Designing a nanobody against ferrous iron transport protein A

A proline, the residue whose side chain closes onto its own backbone, lies at each end of a short loop stretch in our target, ferrous iron transport protein A from Myxococcia. This loop and the neighbouring strands form the site for a nanobody binder. All structures and binding effects here are computed, not measured.

Target sequence: MTVRLVDCRKGDRVRIVRLDAGHGASLQLIHLGLDVGHTVEVLQRSPLHGPVLVSHDGTEVAIGHGLAEKILVEKE

Starting nanobody: EVQLVESGGGLVQAGGSLRLSCVASGIDISKYLMAWYRQPPGNERDWVATIFKTTLHYADSVKGRFTVSRDNAKNTLYLQMNSLEPEDTATYYCWDSKSDIWGQGTLVTVSS

Numbering runs sequentially along each chain, without an antibody scheme. In the starting model, the binder's framework residues Tyr37, Arg45, Asp46, Trp47 and Trp102 meet the target loop from Pro47 to Pro51. The binder's CDR2 loop reaches target Pro51, Leu53, Glu60 and Ala62, and CDR3 reaches target Gln44, Ser46 and Pro47. Each candidate mutates the baseline, meaning the best binder so far, and is compared with it.

1. We begin with aspartate in place of Thr54, a CDR2 residue with no steady target contact. After this mutation, predicted affinity is about the same. The aspartate also finds no partner, which probably explains why its charge matters little. The baseline stays.

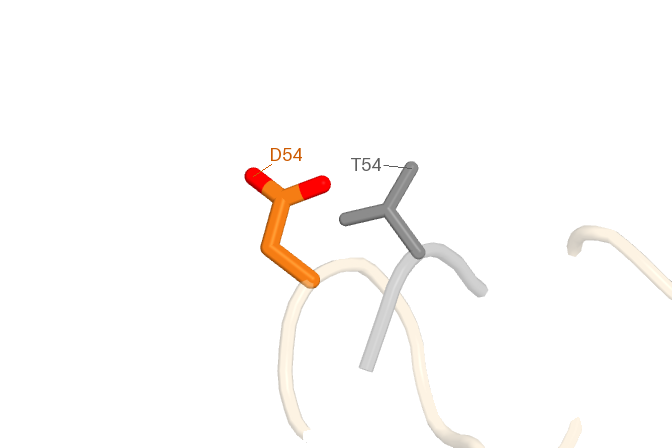
Aspartate in place of Thr54, with no target residue near enough to draw; close-ups show old side chains in gray, new ones in orange and target residues in blue. Dashes in these pictures mark polar contacts in a single prediction; the description keeps to bonds found in a majority of the models.

2. Next comes lysine in place of Trp95, in CDR3, whose ring lies against target Ser46 and Pro47. With lysine, the binder is expected to bind less avidly, and it is set aside. The model cannot place it reliably on the target. Aromatic rings stack well on proline, and a flexible, charged chain is probably a poor substitute.

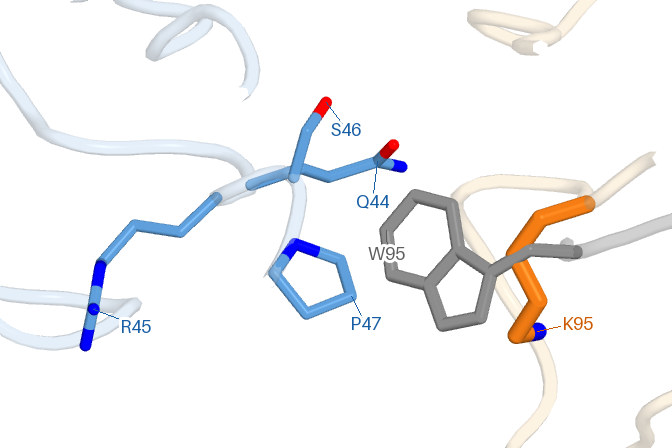
Lysine in place of Trp95, beside target Gln44, Arg45, Ser46 and Pro47.

3. This candidate has arginine in place of Phe52 and serine in place of Thr55, both in CDR2, plus arginine in place of Trp95. Phe52 rests on target Leu53 and Glu60, Thr55 grazes target Ala62, and Trp95 covers target Ser46 and Pro47. Upon these mutations, the complex is predicted to form less readily, so none is kept. Again the binding position is uncertain. Trading two aromatic rings for charges is a plausible cause, but the three effects cannot be separated.

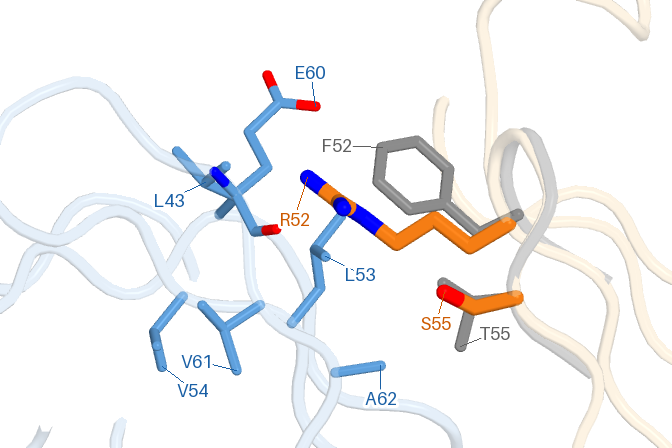
Arginine in place of Phe52 and serine in place of Thr55, overlaid on the earlier pose near target Leu53, Glu60 and Ala62.

4. We evaluate isoleucine in place of Thr50, a CDR2 residue that contacts target Pro51. The candidate is predicted to bind about as strongly as the baseline, which stands. Ile50 keeps the proline contact and binder His57 gains one, while binder Asp46 loses its hydrogen bond to target His49 and Trp95 leaves target Ser46. Gains and losses may cancel.

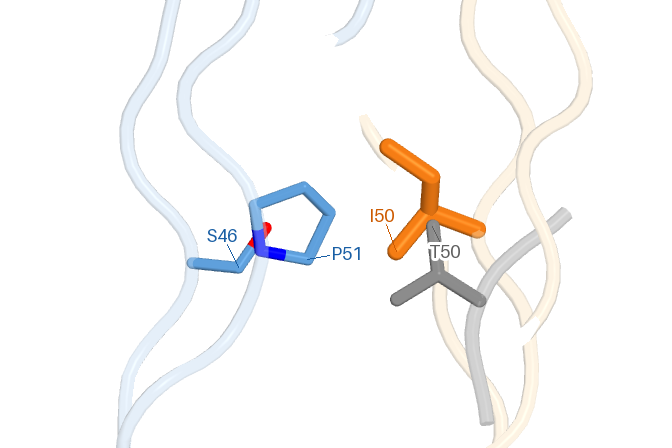
Isoleucine in place of Thr50, with target Ser46 and Pro51.

5. Consider tyrosine in place of Lys98, a CDR3 residue without a lasting target contact. Compared with the baseline, it is predicted to roughly preserve affinity, and it is not adopted. The tyrosine also stays clear of the target, so its ring presumably has nothing to offer.

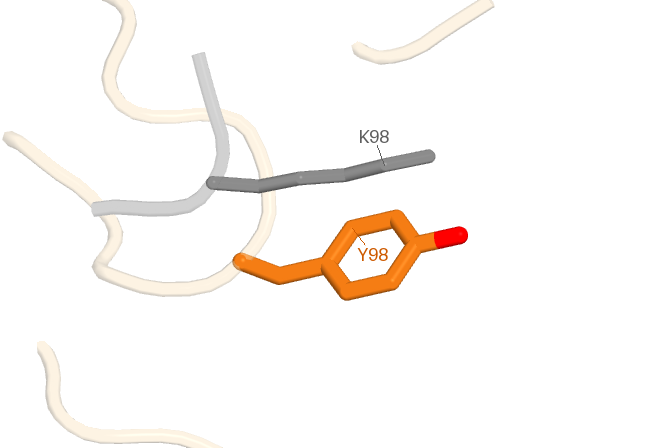
Tyrosine in place of Lys98, with no target residue close enough to show.

6. Now take isoleucine in place of His57, a CDR2 residue resting on target Ala62. After this mutation, predicted affinity is higher, and the candidate becomes the baseline. Ile57 touches both Ala62 and Pro51 of the target. These offer small nonpolar surfaces, which a branched hydrocarbon probably covers better than a polar imidazole does.

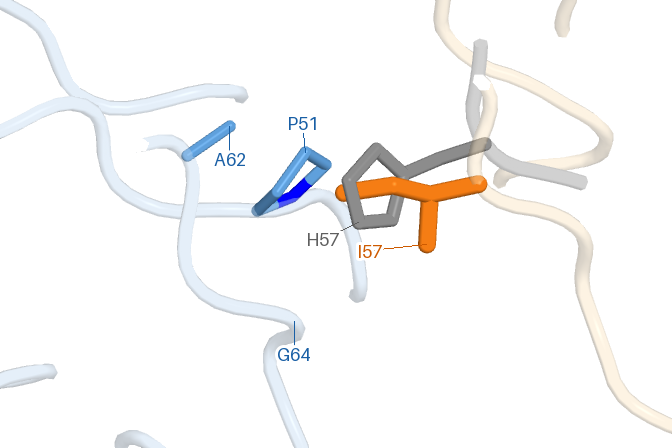
Isoleucine in place of His57, facing target Pro51, Ala62 and Gly64.

7. In CDR1 we try histidine in place of Tyr32, which only brushes target Gln44. With histidine, the model suggests binding much as before, and the baseline is unchanged. His32 has no steady contact, though neighbouring binder Leu33 now meets target Leu53. The old contact was probably too light to matter.

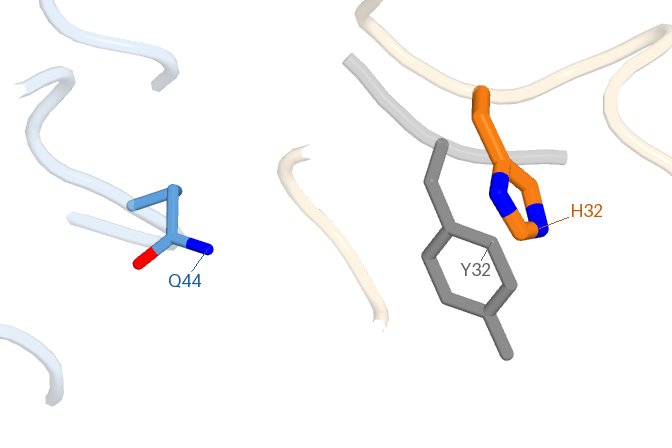
Histidine in place of Tyr32, near target Gln44.

8. The next candidate has asparagine in place of Ile57, which spans target Pro51 and Ala62. Upon this mutation, the modelled complex forms less readily, so isoleucine stays. Asn57 hardly reaches either residue, and a short polar amide seems ill suited to this patch. Added contacts, from binder Leu33 to target Gln44 and Leu53 and from binder Lys53 to target Glu60, do not compensate.

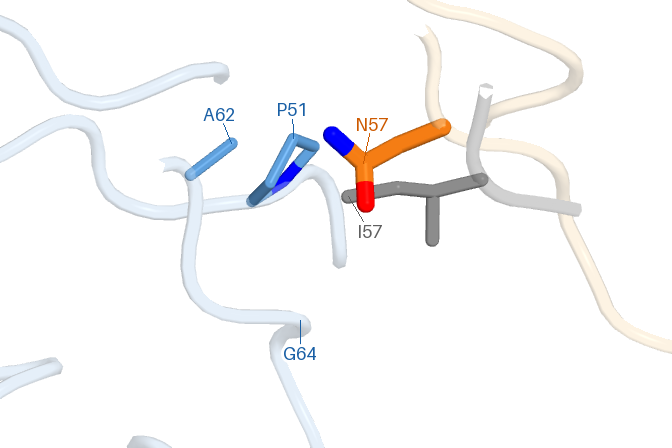
Asparagine in place of Ile57, facing target Pro51, Ala62 and Gly64.

9. We evaluate glycine in place of Thr50, removing a side chain that lies on target Pro51. This binder is predicted to bind about as strongly as the baseline, which we retain. Gly50 makes no steady contact and Ile57 also leaves the proline, but binder Leu33 takes it up. Since isoleucine is tolerated too, position 50 appears undemanding.

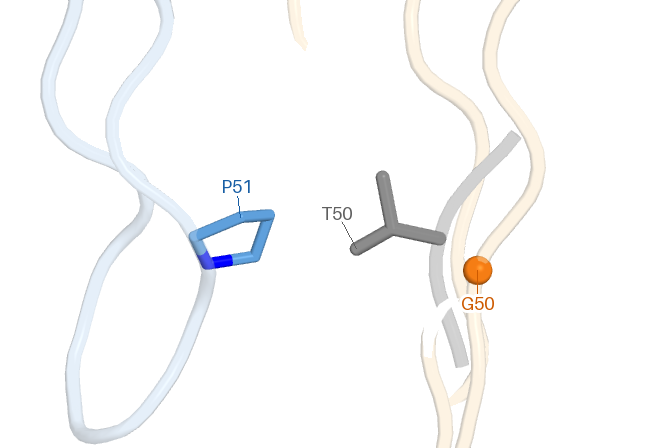
Glycine in place of Thr50, beside target Pro51.

10. Here we combine histidine in place of Tyr32, arginine in place of Lys53 and phenylalanine in place of Ile57. Tyr32 skims target Gln44, Lys53 in CDR2 forms a salt bridge with target Glu60, and Ile57 covers target Pro51 and Ala62. The combination is predicted to enhance affinity, and all three mutations enter the baseline. Phe57 extends the contact to target Gly64, His32 has no steady partner, and Arg53 only grazes Glu60. Binder Asp46 loses its hydrogen bond to target His49. The broader ring is a plausible contributor, but this candidate cannot assign credit.

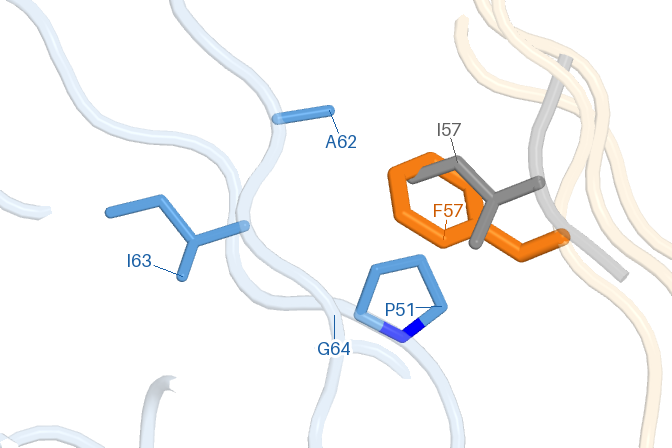
Phenylalanine in place of Ile57, with target Pro51, Ala62, Ile63 and Gly64.

11. Next is leucine in place of Phe57, whose ring covers target Pro51, Ala62 and Gly64. After this mutation, computed affinity is lower, so phenylalanine stays. Leu57 holds only Pro51, and binder Phe52 slips off Ala62. The loss comes despite hydrogen bonds gained from binder Asp46 to target His49 and between the backbones of binder Trp47 and target Leu48. Shape and reach appear to matter alongside hydrophobicity.

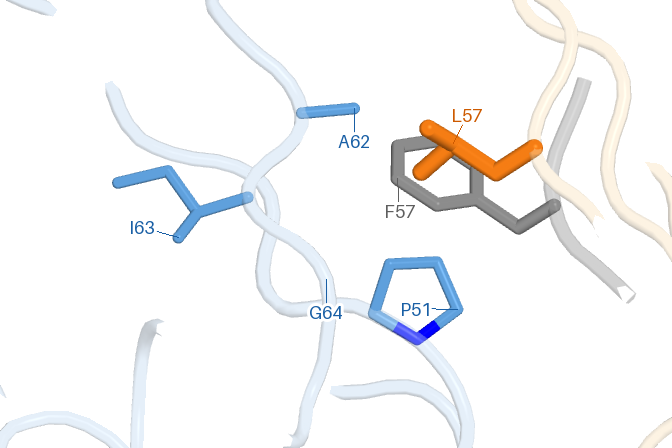
Leucine in place of Phe57, with target Pro51, Ala62, Ile63 and Gly64.

12. We turn to glutamate in place of Asp100, a CDR3 residue with no regular target contact. With glutamate, the binder is expected to bind more avidly, and it becomes the baseline. Glu100 just reaches target Lys10, and binder Asp46 regains its hydrogen bond to target His49. The extra methylene may bring opposite charges closer, although so faint a contact explains the gain only tentatively.

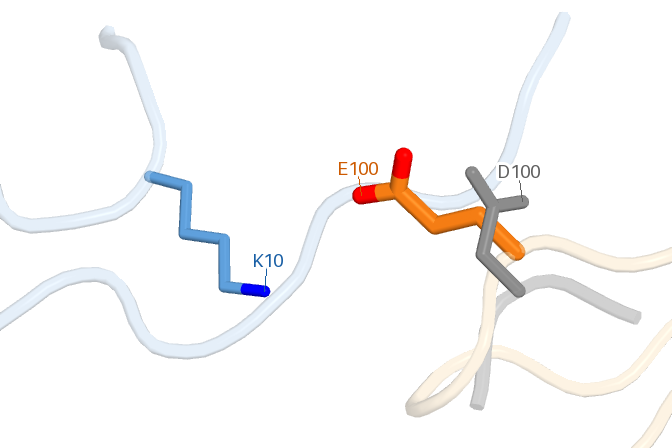
Glutamate in place of Asp100, near target Lys10.

13. We revisit aspartate in place of Thr54, which still lacks a steady target partner. Upon this mutation, the complex is predicted to form about as readily, and the baseline holds. Asp54 again finds no partner. The hydrogen bond from binder Asp46 to target His49 disappears without evident cost, suggesting that it contributes little.

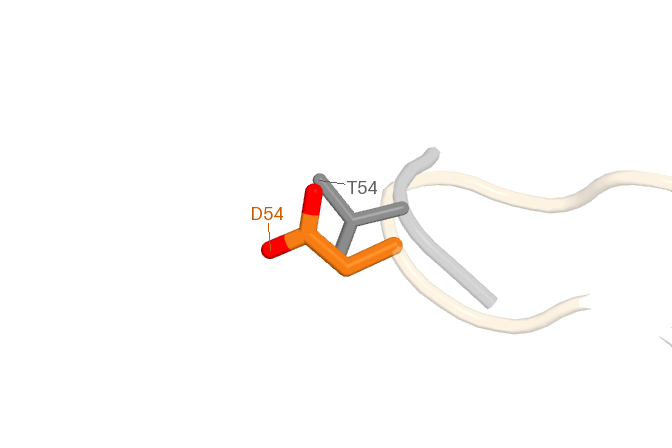
Aspartate in place of Thr54, with no target residue within drawing range.

14. We evaluate valine in place of Ile29, a CDR1 residue that stays off the target. Predicted binding is about as strong as for the baseline, so Ile29 remains. Val29 also stays clear, while binder Leu33 gains contact with target Leu53 and binder Asp46 loses its bond to target His49. A conservative change outside the interface apparently matters little.

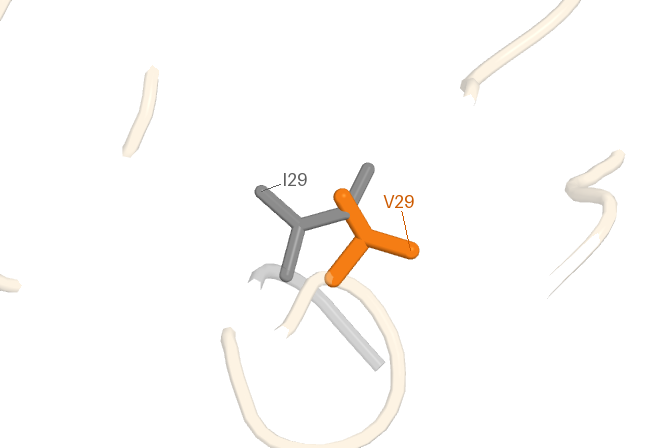
Valine in place of Ile29, with no target residue near enough to appear.

15. Consider tyrosine in place of Leu33, a CDR1 residue lightly touching target Ser46, Pro51, Leu53 and Ala62. This mutation is predicted to reduce affinity sharply, and it is dropped. Tyr33 presses on target Gln44 and Leu53 and forms a hydrogen bond with target Ser46. However, binder Asp46 and Trp47 lose target His49, and binder Thr50 loses target Pro51. The bulky ring may push the partners out of register.

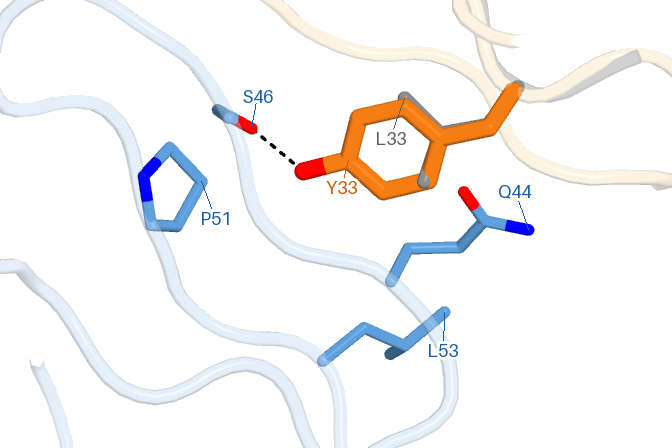
Tyrosine in place of Leu33, with the old binder overlaid on the new pose, among target Gln44, Ser46, Pro51 and Leu53.

16. Now take tryptophan in place of Leu33, with the same light contacts as the starting point. After this mutation, predicted affinity is far lower, and leucine stays. Trp33 contacts target Gln44, Ser46, Pro51, Val52 and Leu53, with a hydrogen bond to Ser46. Meanwhile, binder Phe52 leaves target Ala62 and Phe57 leaves target Gly64. As with tyrosine, a large residue seems to gain contacts at its neighbours' expense.

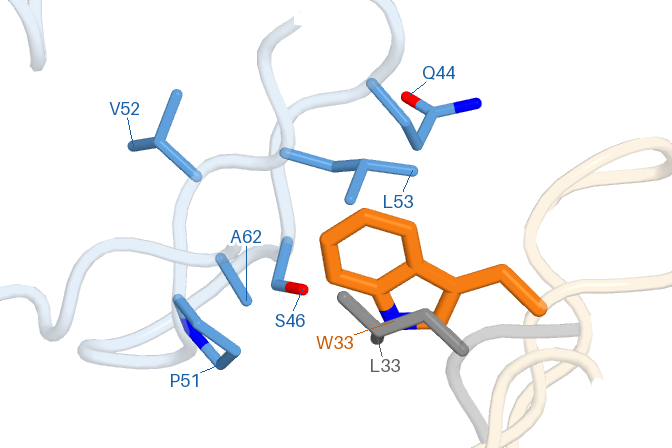
Tryptophan in place of Leu33, among target Gln44, Ser46, Pro51, Val52, Leu53 and Ala62.

17. This candidate has glutamine in place of Phe57, the ring over target Pro51, Ala62 and Gly64. With glutamine, the binder is expected to bind much less avidly, and the baseline stands. Gln57 keeps Pro51 and forms a hydrogen bond to the Ala62 backbone, but misses Gly64. Binder Leu33 gains target Leu53, and binder Trp47 gains a backbone hydrogen bond with target Leu48. These additions apparently cannot replace broad nonpolar cover, echoing the asparagine result.

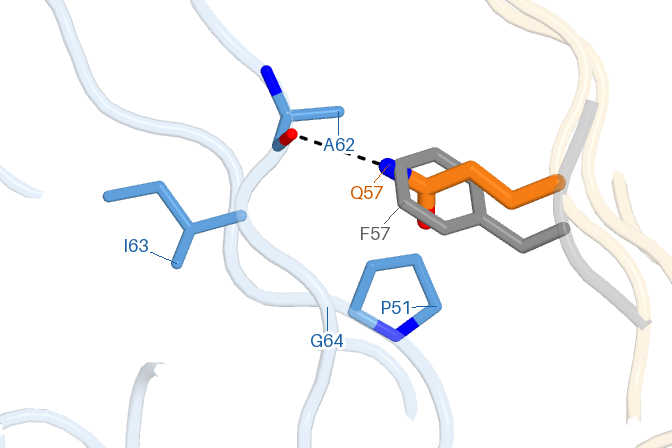
Glutamine in place of Phe57, with target Pro51, Ala62, Ile63 and Gly64.

18. We combine phenylalanine in place of Leu33, tyrosine in place of Phe52 and isoleucine in place of Phe57. On the target, Leu33 grazes Ser46, Pro51, Leu53 and Ala62; Phe52 contacts Leu53, Glu60 and Ala62; and Phe57 covers Pro51, Ala62 and Gly64. Upon these mutations, the complex is predicted to form far less readily, and none is kept. Phe33 meets target Gln44 and Leu53, Tyr52 gains a hydrogen bond to Glu60 but loses Ala62, and Ile57 misses Gly64. Binder Ser97 also leaves Gln44. Crowding at position 33 would fit the earlier results, though no mutation is isolated here.

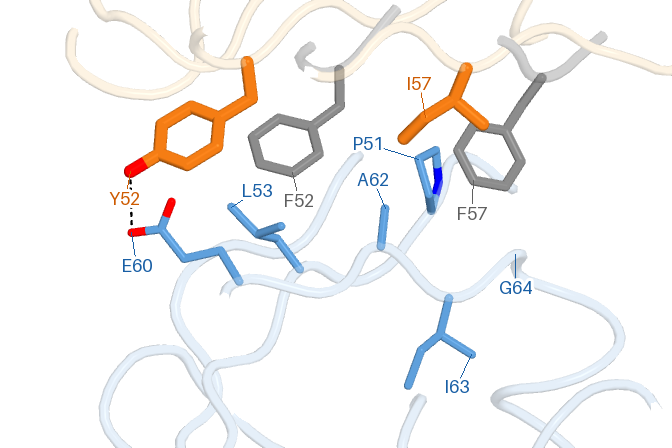
Isoleucine in place of Phe57 and tyrosine in place of Phe52, with target Pro51, Leu53, Glu60, Ala62 and Gly64.

The best design overall is candidate 12, which differs from the start by His32, Arg53, Phe57 and Glu100. It is predicted to bind far better than the starting nanobody, with moderate confidence in the modelled interface.

Final nanobody: EVQLVESGGGLVQAGGSLRLSCVASGIDISKHLMAWYRQPPGNERDWVATIFRTTLFYADSVKGRFTVSRDNAKNTLYLQMNSLEPEDTATYYCWDSKSEIWGQGTLVTVSS

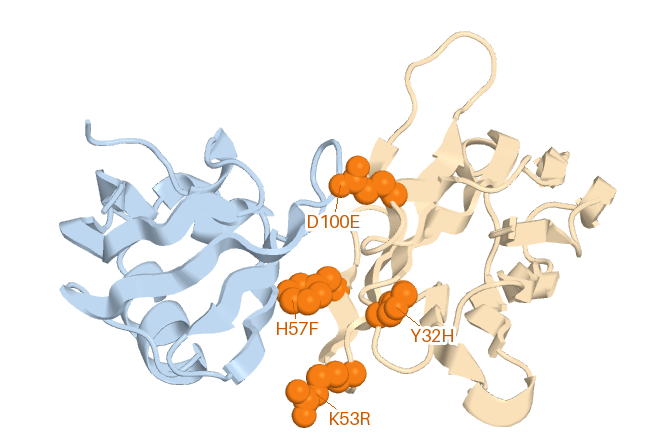
The final complex, with the target in pale blue, the binder in pale orange and side chains that differ from the start as orange spheres.

For this target, the predictions favor aromatic cover of the two prolines and the adjoining strand. Binder Tyr37, Trp95 and Trp102 surround target Pro47, with Tyr37 also forming a hydrogen bond to its backbone. Binder Trp47 lies along target His49 to Pro51, and Phe52 covers target Leu53, Glu60 and Ala62. Of these rings, only Trp95 is tested alone.

At binder position 57, the predictions favor a broad nonpolar side chain, phenylalanine being the best seen, that spans target Pro51, Ala62 and Gly64. They also favor leucine at 33 and glutamate at 100, near target Lys10. Binder positions 29, 32, 50, 54 and 98 tolerate the mutations tried. They argue against aromatic bulk at 33, polar amides at 57 and a positive charge at 95, even where the new side chain at 33 or 57 adds a hydrogen bond.